A tyrosine on one of the target's helices stood out at this site, with leucine, isoleucine and proline side chains nearby and charged residues around them. The target was an HTH hxlR-type domain-containing protein from Bacteroidota.

Target sequence: MGKSNFKSEPGIERQLALQDALDILRGKWKILILRSLYLYGTMRFKDLLEASKNITPKVLSNELQQLELNLLITRTVNNTKPITVSYELTNHAIETLPVIKALIEFGLKHRKKIKDN

Starting minibinder, 94 residues: GEEERERILREKVREMERGIRRVRELAKKYGLEKEFEKADKENKKTFLMAKRRHSKLTDRNLRILGFAMKDYVSNVKRIIEDAKEEKEKRERRR

All structures and changes in binding described here were predicted by computation, and none was measured at the bench.

At the start, the binder's A50, I64, F67 and A68 surrounded that tyrosine, Y38, and its loop residue H54 hydrogen-bonded to the Y38 backbone. From helix 3, R60, R63, D71 and R78 formed salt bridges with target E88, E95, K101 and E105, respectively. Each mutant was compared with its parent, the best design up to that point.

A68M yielded a binder predicted to grip the target more firmly than the starting design. On helix 3, alanine had touched only target Y38, whereas the longer, flexible methionine also reached L39. The extra nonpolar contact may have helped, although other contacts shifted too, and binder N75 lost its hydrogen bond to target K101. This mutant became the parent.

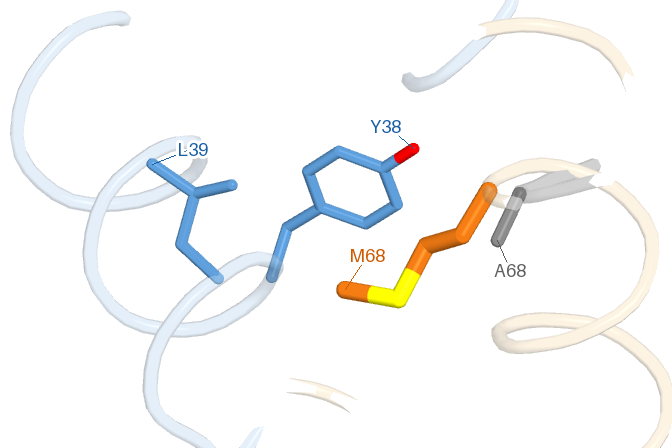
A68M beside target Y38 and L39, with the old side chain in gray, the new one in orange and target residues in blue. Dashes in these pictures mark polar contacts in a single prediction; the description keeps to bonds found in a majority of the models.

When the binder underwent A50V and R60K, its complex was expected to form more readily. On helix 2, valine rested against target L39, which alanine had only grazed, while binder M68 lost its contact there. On helix 3, lysine retained arginine's salt bridge to target E88 and hydrogen bond to the L89 backbone, and added contact with T90. Either substitution could have been responsible, and both were carried forward.

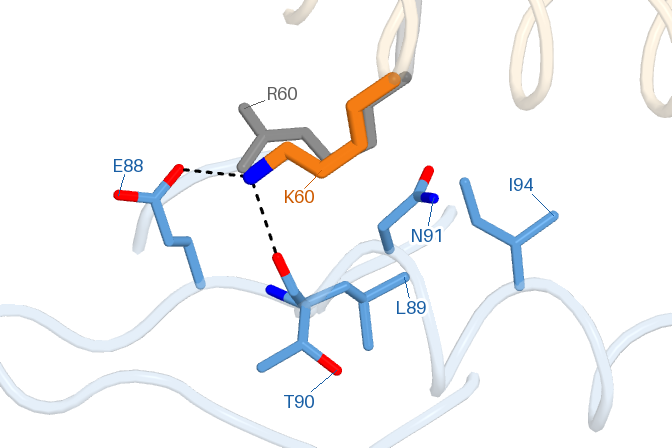
R60K with target E88, L89, T90, N91 and I94.

With S74Y, predicted affinity roughly matched the parent's. The helix 3 serine had scarcely reached target K101 and E105, and tyrosine lay against both. Covering these flexible, charged side chains apparently offered little, and serine stayed.

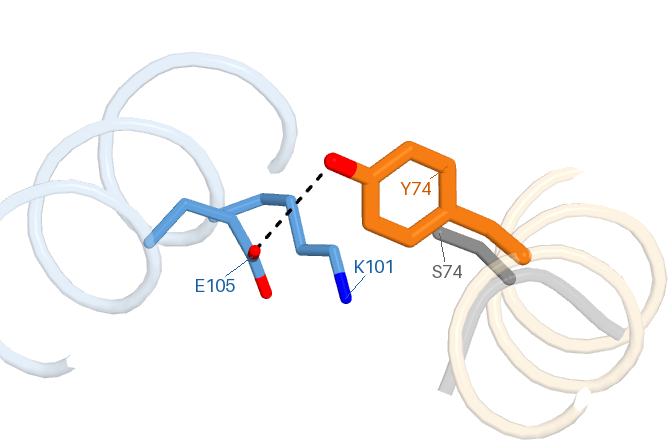
S74Y with target K101 and E105.

Once D71N and S74A were made, the modelled interaction was undermined. Asparagine still hydrogen-bonded to target K101, but a neutral amide could not preserve aspartate's salt bridge. Alanine, like the serine it replaced, hardly met the target. The lost charge pair was the likelier cause, though neither substitution was tested alone, and the parent was retained.

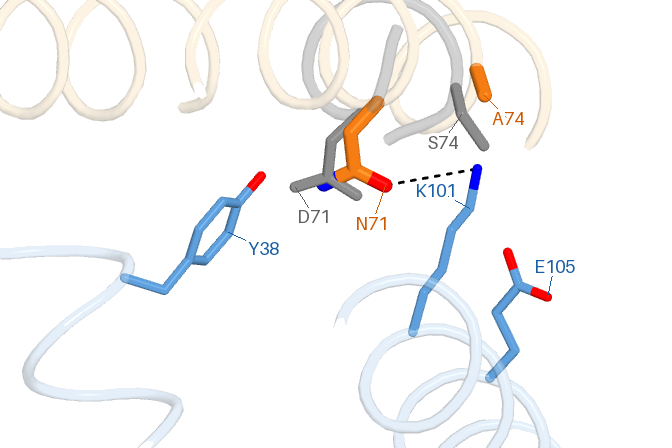
D71N and S74A with target Y38, K101 and E105.

R53A strengthened predicted binding. Both arginine and alanine at this helix 2 position leaned on target Y40, so a methyl group sufficed to keep the contact. Binder H54 ceased to touch target G41. These contacts did not explain the gain, although sparing a long, charged side chain from confinement might have helped. R53A joined the parent.

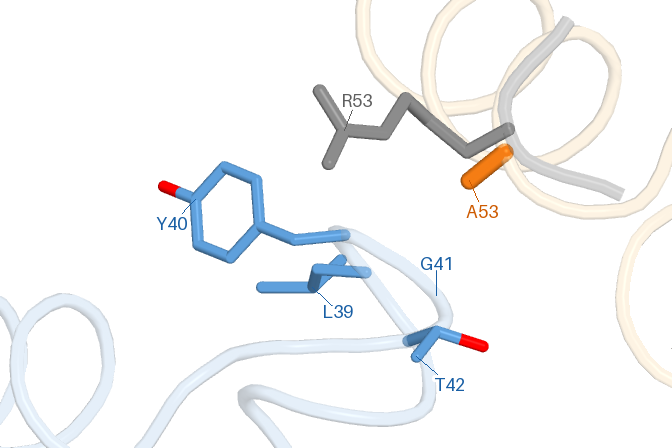
R53A with target L39, Y40, G41 and T42.

Introduced into this parent, V50I produced essentially no net change in computed binding. Valine by now touched both Y38 and L39 of the target, and isoleucine met the same pair. Its extra carbon found no new partner, and valine was kept.

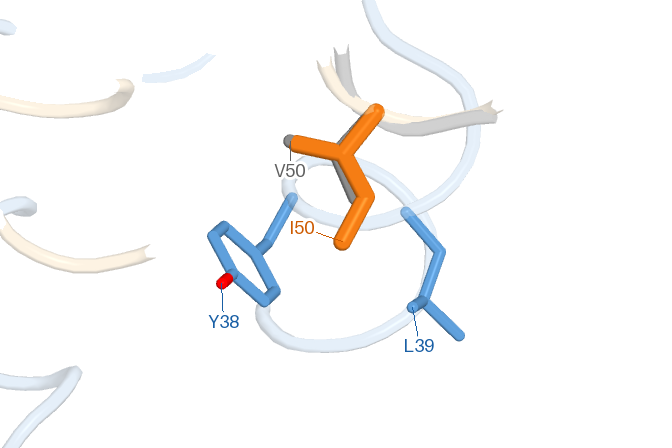
V50I with target Y38 and L39.

F67H with D71S gave a binder predicted to hold the target far less firmly. From helix 3, phenylalanine had nestled among target Y38, L97, P98 and K101, whereas the smaller, more polar histidine kept only L97 and P98. Serine at 71 gave up the salt bridge to K101, and a new hydrogen bond from binder S74 to that lysine evidently did not compensate. Packing and charge pairing were lost together, so the blame could not be divided. Both substitutions were dropped.

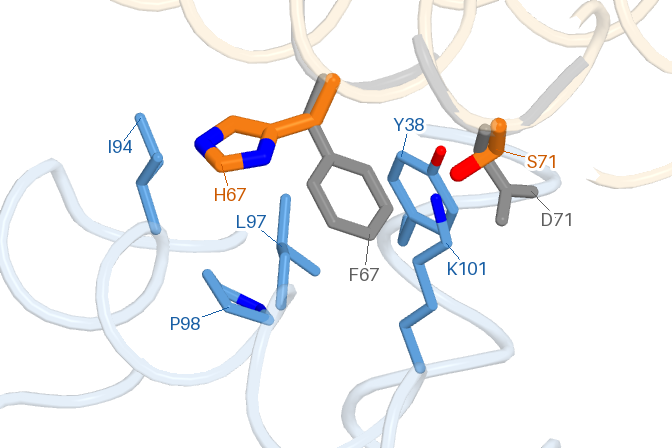
F67H and D71S with target Y38, I94, L97, P98 and K101.

After R63F, the complex was expected to form much less readily. This helix 3 arginine had hydrogen-bonded to the side chain and backbone of target N91, lain along I94 and paired with E95. Phenylalanine touched I94 and L97 but could supply none of the polar bonds. Added hydrophobic contact seemed a poor exchange for them, and arginine remained.

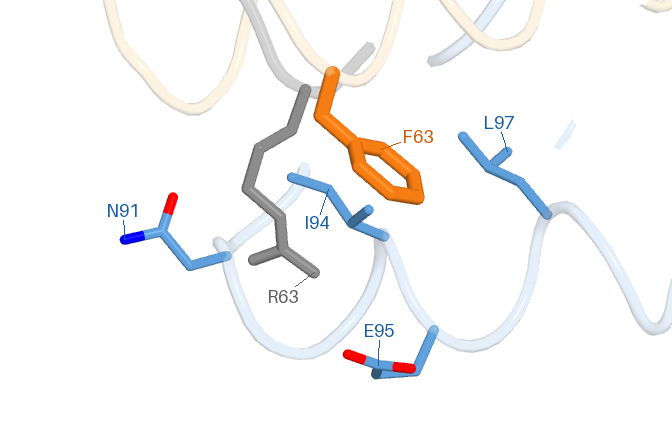
R63F with target N91, I94, E95 and L97.

In the R63T mutant, predicted affinity fell far below the parent's. Threonine kept contact with target I94, but its short side chain bonded to neither N91 nor E95, and binder V50 and F67 came away from target Y38. It too was discarded. An aromatic and a small polar residue had now both fared badly here, suggesting that arginine's reach and charged, hydrogen-bonding tip mattered.

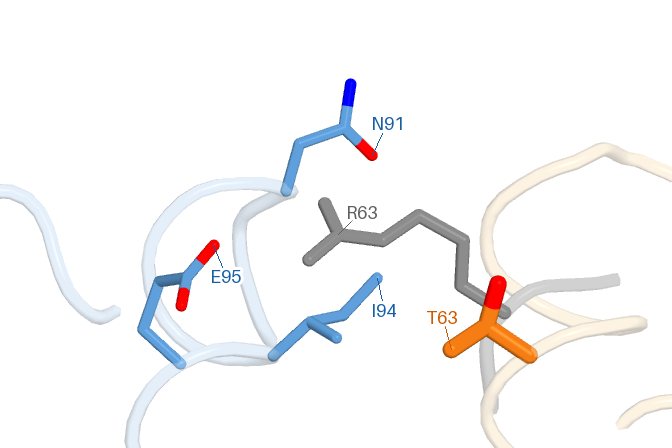
R63T with target N91, I94 and E95.

With M68W in place, the modelled interaction was severely weakened. Tryptophan touched target Y38 and L39, where the parent's methionine touched only Y38. However, binder V50 lost contact with Y38, and binder H54, though now lying against that tyrosine, lost its hydrogen bond to the backbone. The rigid indole probably crowded its neighbours out of position. Methionine stayed in the parent.

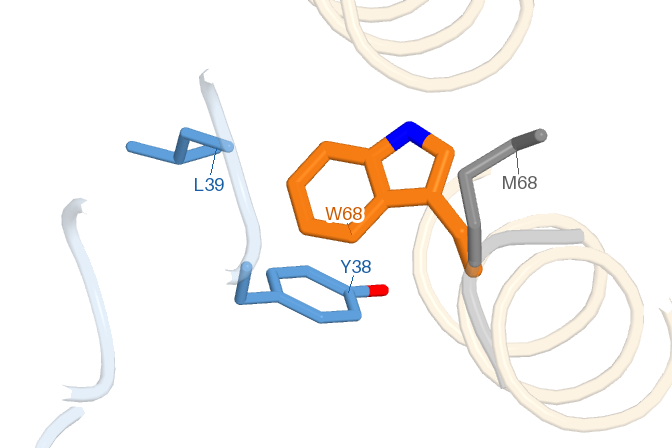
M68W with target Y38 and L39.

N75M with K89H left predicted binding about the same. In this parent, N75 on helix 3 hydrogen-bonded to target K101, whereas methionine merely brushed K101, E105 and L108. Binder position 89 had no lasting target contact with either side chain. The hydrogen bond therefore appeared dispensable, and neither substitution was adopted.

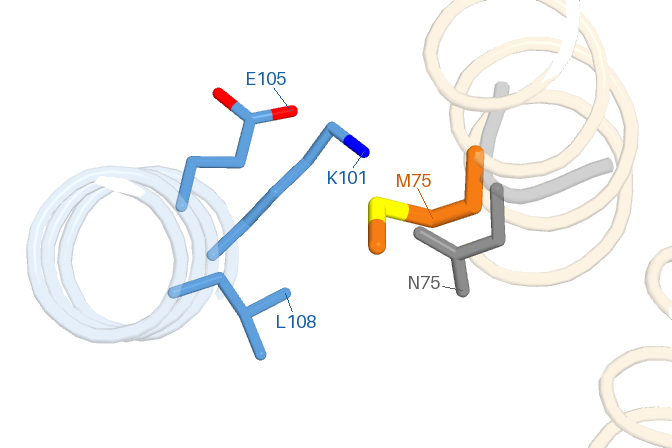
N75M with target K101, E105 and L108.

Introduced together, H54F and M68A produced a loss in computed binding. Phenylalanine lacks histidine's ring nitrogens, so the loop's hydrogen bond to the target Y38 backbone disappeared, and the new ring found no stable contact. Alanine at 68 still touched Y38. The missing bond was a plausible cause, but alanine had earlier done worse than methionine and might have contributed. The pair was set aside.

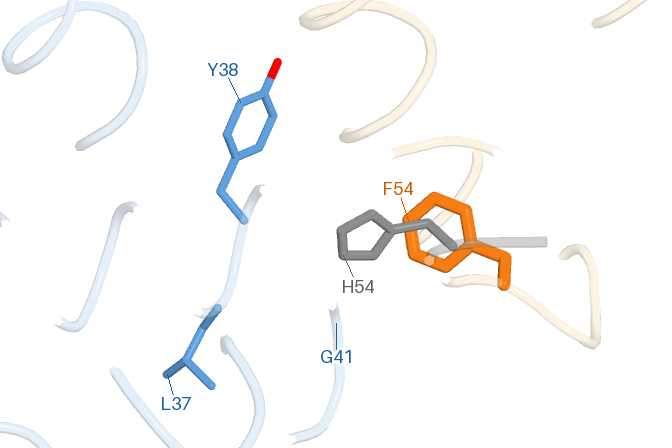
H54F with target L37, Y38 and G41.

F67R yielded a binder predicted to grip far less firmly than its parent. Like histidine before it, arginine kept target L97 and P98 but lost Y38 and K101. The salt bridge from binder D71 to K101 also broke, perhaps because a new positive charge had arrived near the lysine. This single substitution suggested that the patch preferred a nonpolar ring, and phenylalanine was retained.

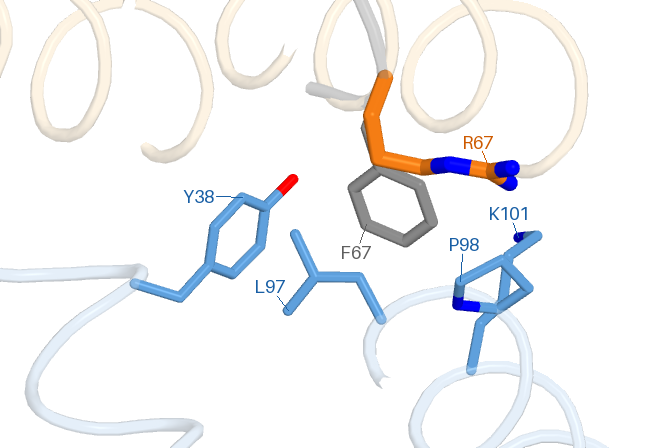
F67R with target Y38, L97, P98 and K101.

When the binder underwent H54I, its complex was expected to form far less readily. Isoleucine made no persistent target contact, and the hydrogen bond to the Y38 backbone vanished. On helix 2, binder M49 and V50 also lost their contacts with target L39 and Y38, respectively. Consistent with the H54F mutant, histidine seemed to anchor the loop and help seat the adjoining helix. It stayed.

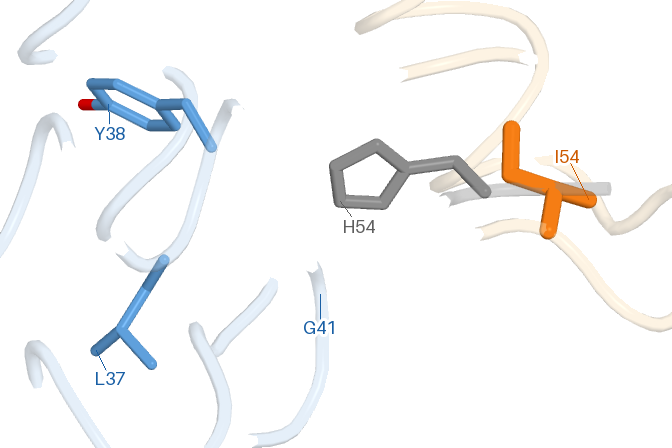
H54I with target L37, Y38 and G41.

In the mutant combining E6K, M49Q and M68A, predicted affinity rose above the parent's. Methionine at 49 had rested on target L39 and Y40. Glutamine kept the Y40 contact and used its amide to hydrogen-bond to the L39 backbone. Binder position 6, on helix 1, engaged the target neither before nor after, and alanine at 68 still met target Y38. The new bond offered the most direct explanation, though no mutant isolated it. All three substitutions were carried forward.

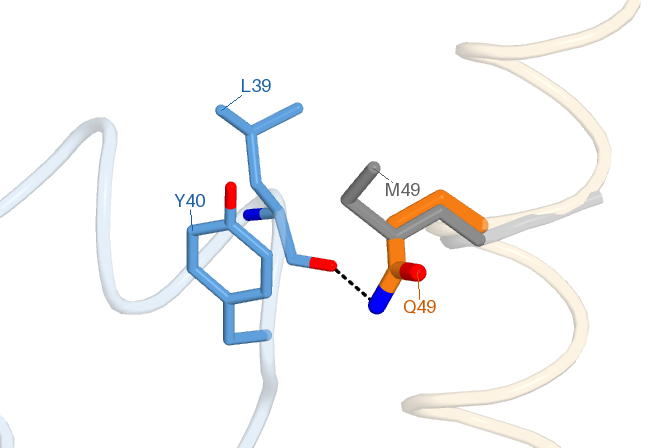
M49Q with target L39 and Y40.

Once Q49W and A68L were made, the modelled interaction weakened. Tryptophan preserved both the hydrogen bond to the target L39 backbone and the contact with Y40, while leucine, despite being larger than alanine, only skimmed Y38. Either bulkier side chain may have fitted awkwardly, but the contacts did not settle the cause. Neither was kept.

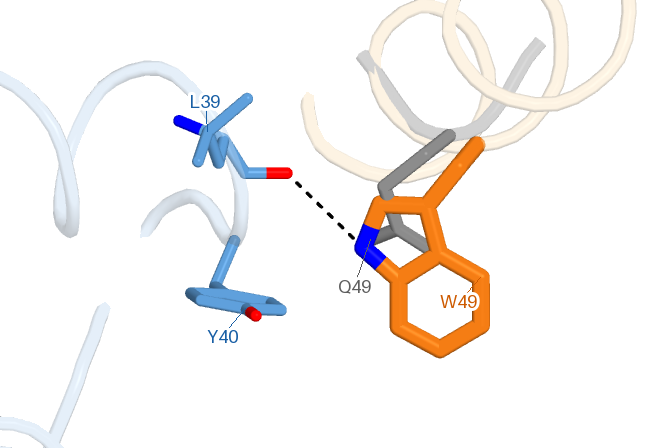
Q49W with target L39 and Y40.

R78A left predicted binding essentially unchanged. This helix 3 arginine had formed a salt bridge with target E105 in the starting design, but hardly reached it in the parent. Alanine had no regular contact with the target, so there had apparently been little to lose. The parent stood.

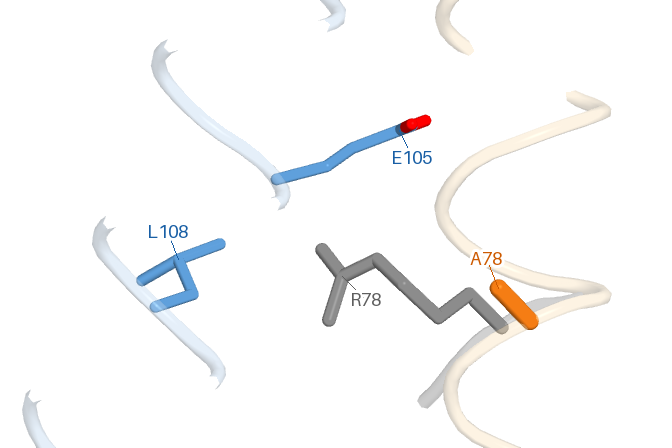
R78A with target E105 and L108.

Introduced into the parent, K12Y, L26F and Q49K produced a large loss in computed binding. Lysine at 49 still lay against target Y40 but lacked the hydrogen bond to the L39 backbone, and binder K89 came close to the like-charged target K112. Binder positions 12 and 26, on helix 1, made no sustained target contact, though larger rings there could have disturbed the binder's own fold. The loss could not be assigned to one substitution, and all three were discarded.

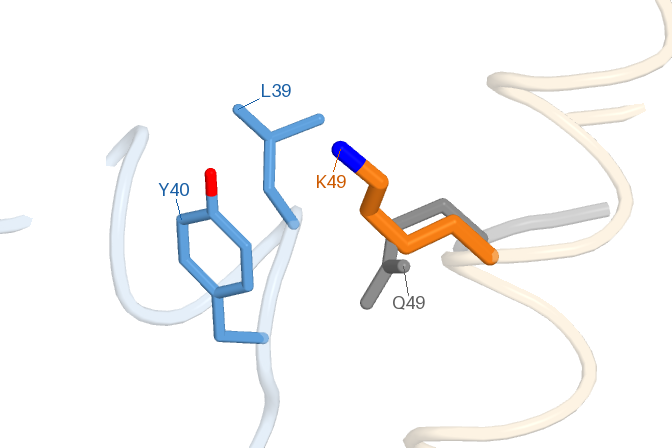
Q49K with target L39 and Y40.

The best design overall was therefore the mutant made with E6K, M49Q and M68A. It differed from the start by E6K, M49Q, A50V, R53A and R60K, position 68 having returned to alanine. It was predicted to bind far better than the starting design, and its interface was modelled with confidence.

Its sequence: GEEERKRILREKVREMERGIRRVRELAKKYGLEKEFEKADKENKKTFLQVKRAHSKLTDKNLRILGFAMKDYVSNVKRIIEDAKEEKEKRERRR

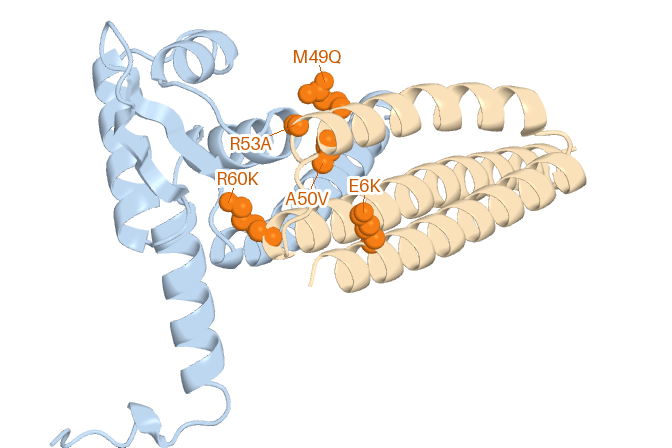
The whole final complex, with the target in pale blue, the binder in pale orange and side chains that differ from the start as orange spheres.

Taken together, the predictions favored a binder that surrounded target Y38 with nonpolar side chains and secured that patch with well-placed polar bonds. The clearest requirements were phenylalanine at binder position 67, spanning target Y38, L97, P98 and K101; histidine at 54, bonding to the target Y38 backbone; and arginine at 63, engaging target N91 and E95. Alanine was preferred to arginine at 53, beside target Y40. With less certainty, because they changed alongside other positions, the predictions favored glutamine at 49 and valine at 50 by target L39, lysine at 60 opposite target E88, and aspartate at 71 opposite target K101.

Binder position 68 accommodated alanine or methionine, while the substitutions tried at 75 and 78, and tyrosine at 74, made little difference. What the predictions disfavored was tryptophan at 68, a polar or positive residue at 67, and any trade of the polar bonds at 54 or 63 for side chains unable to make them.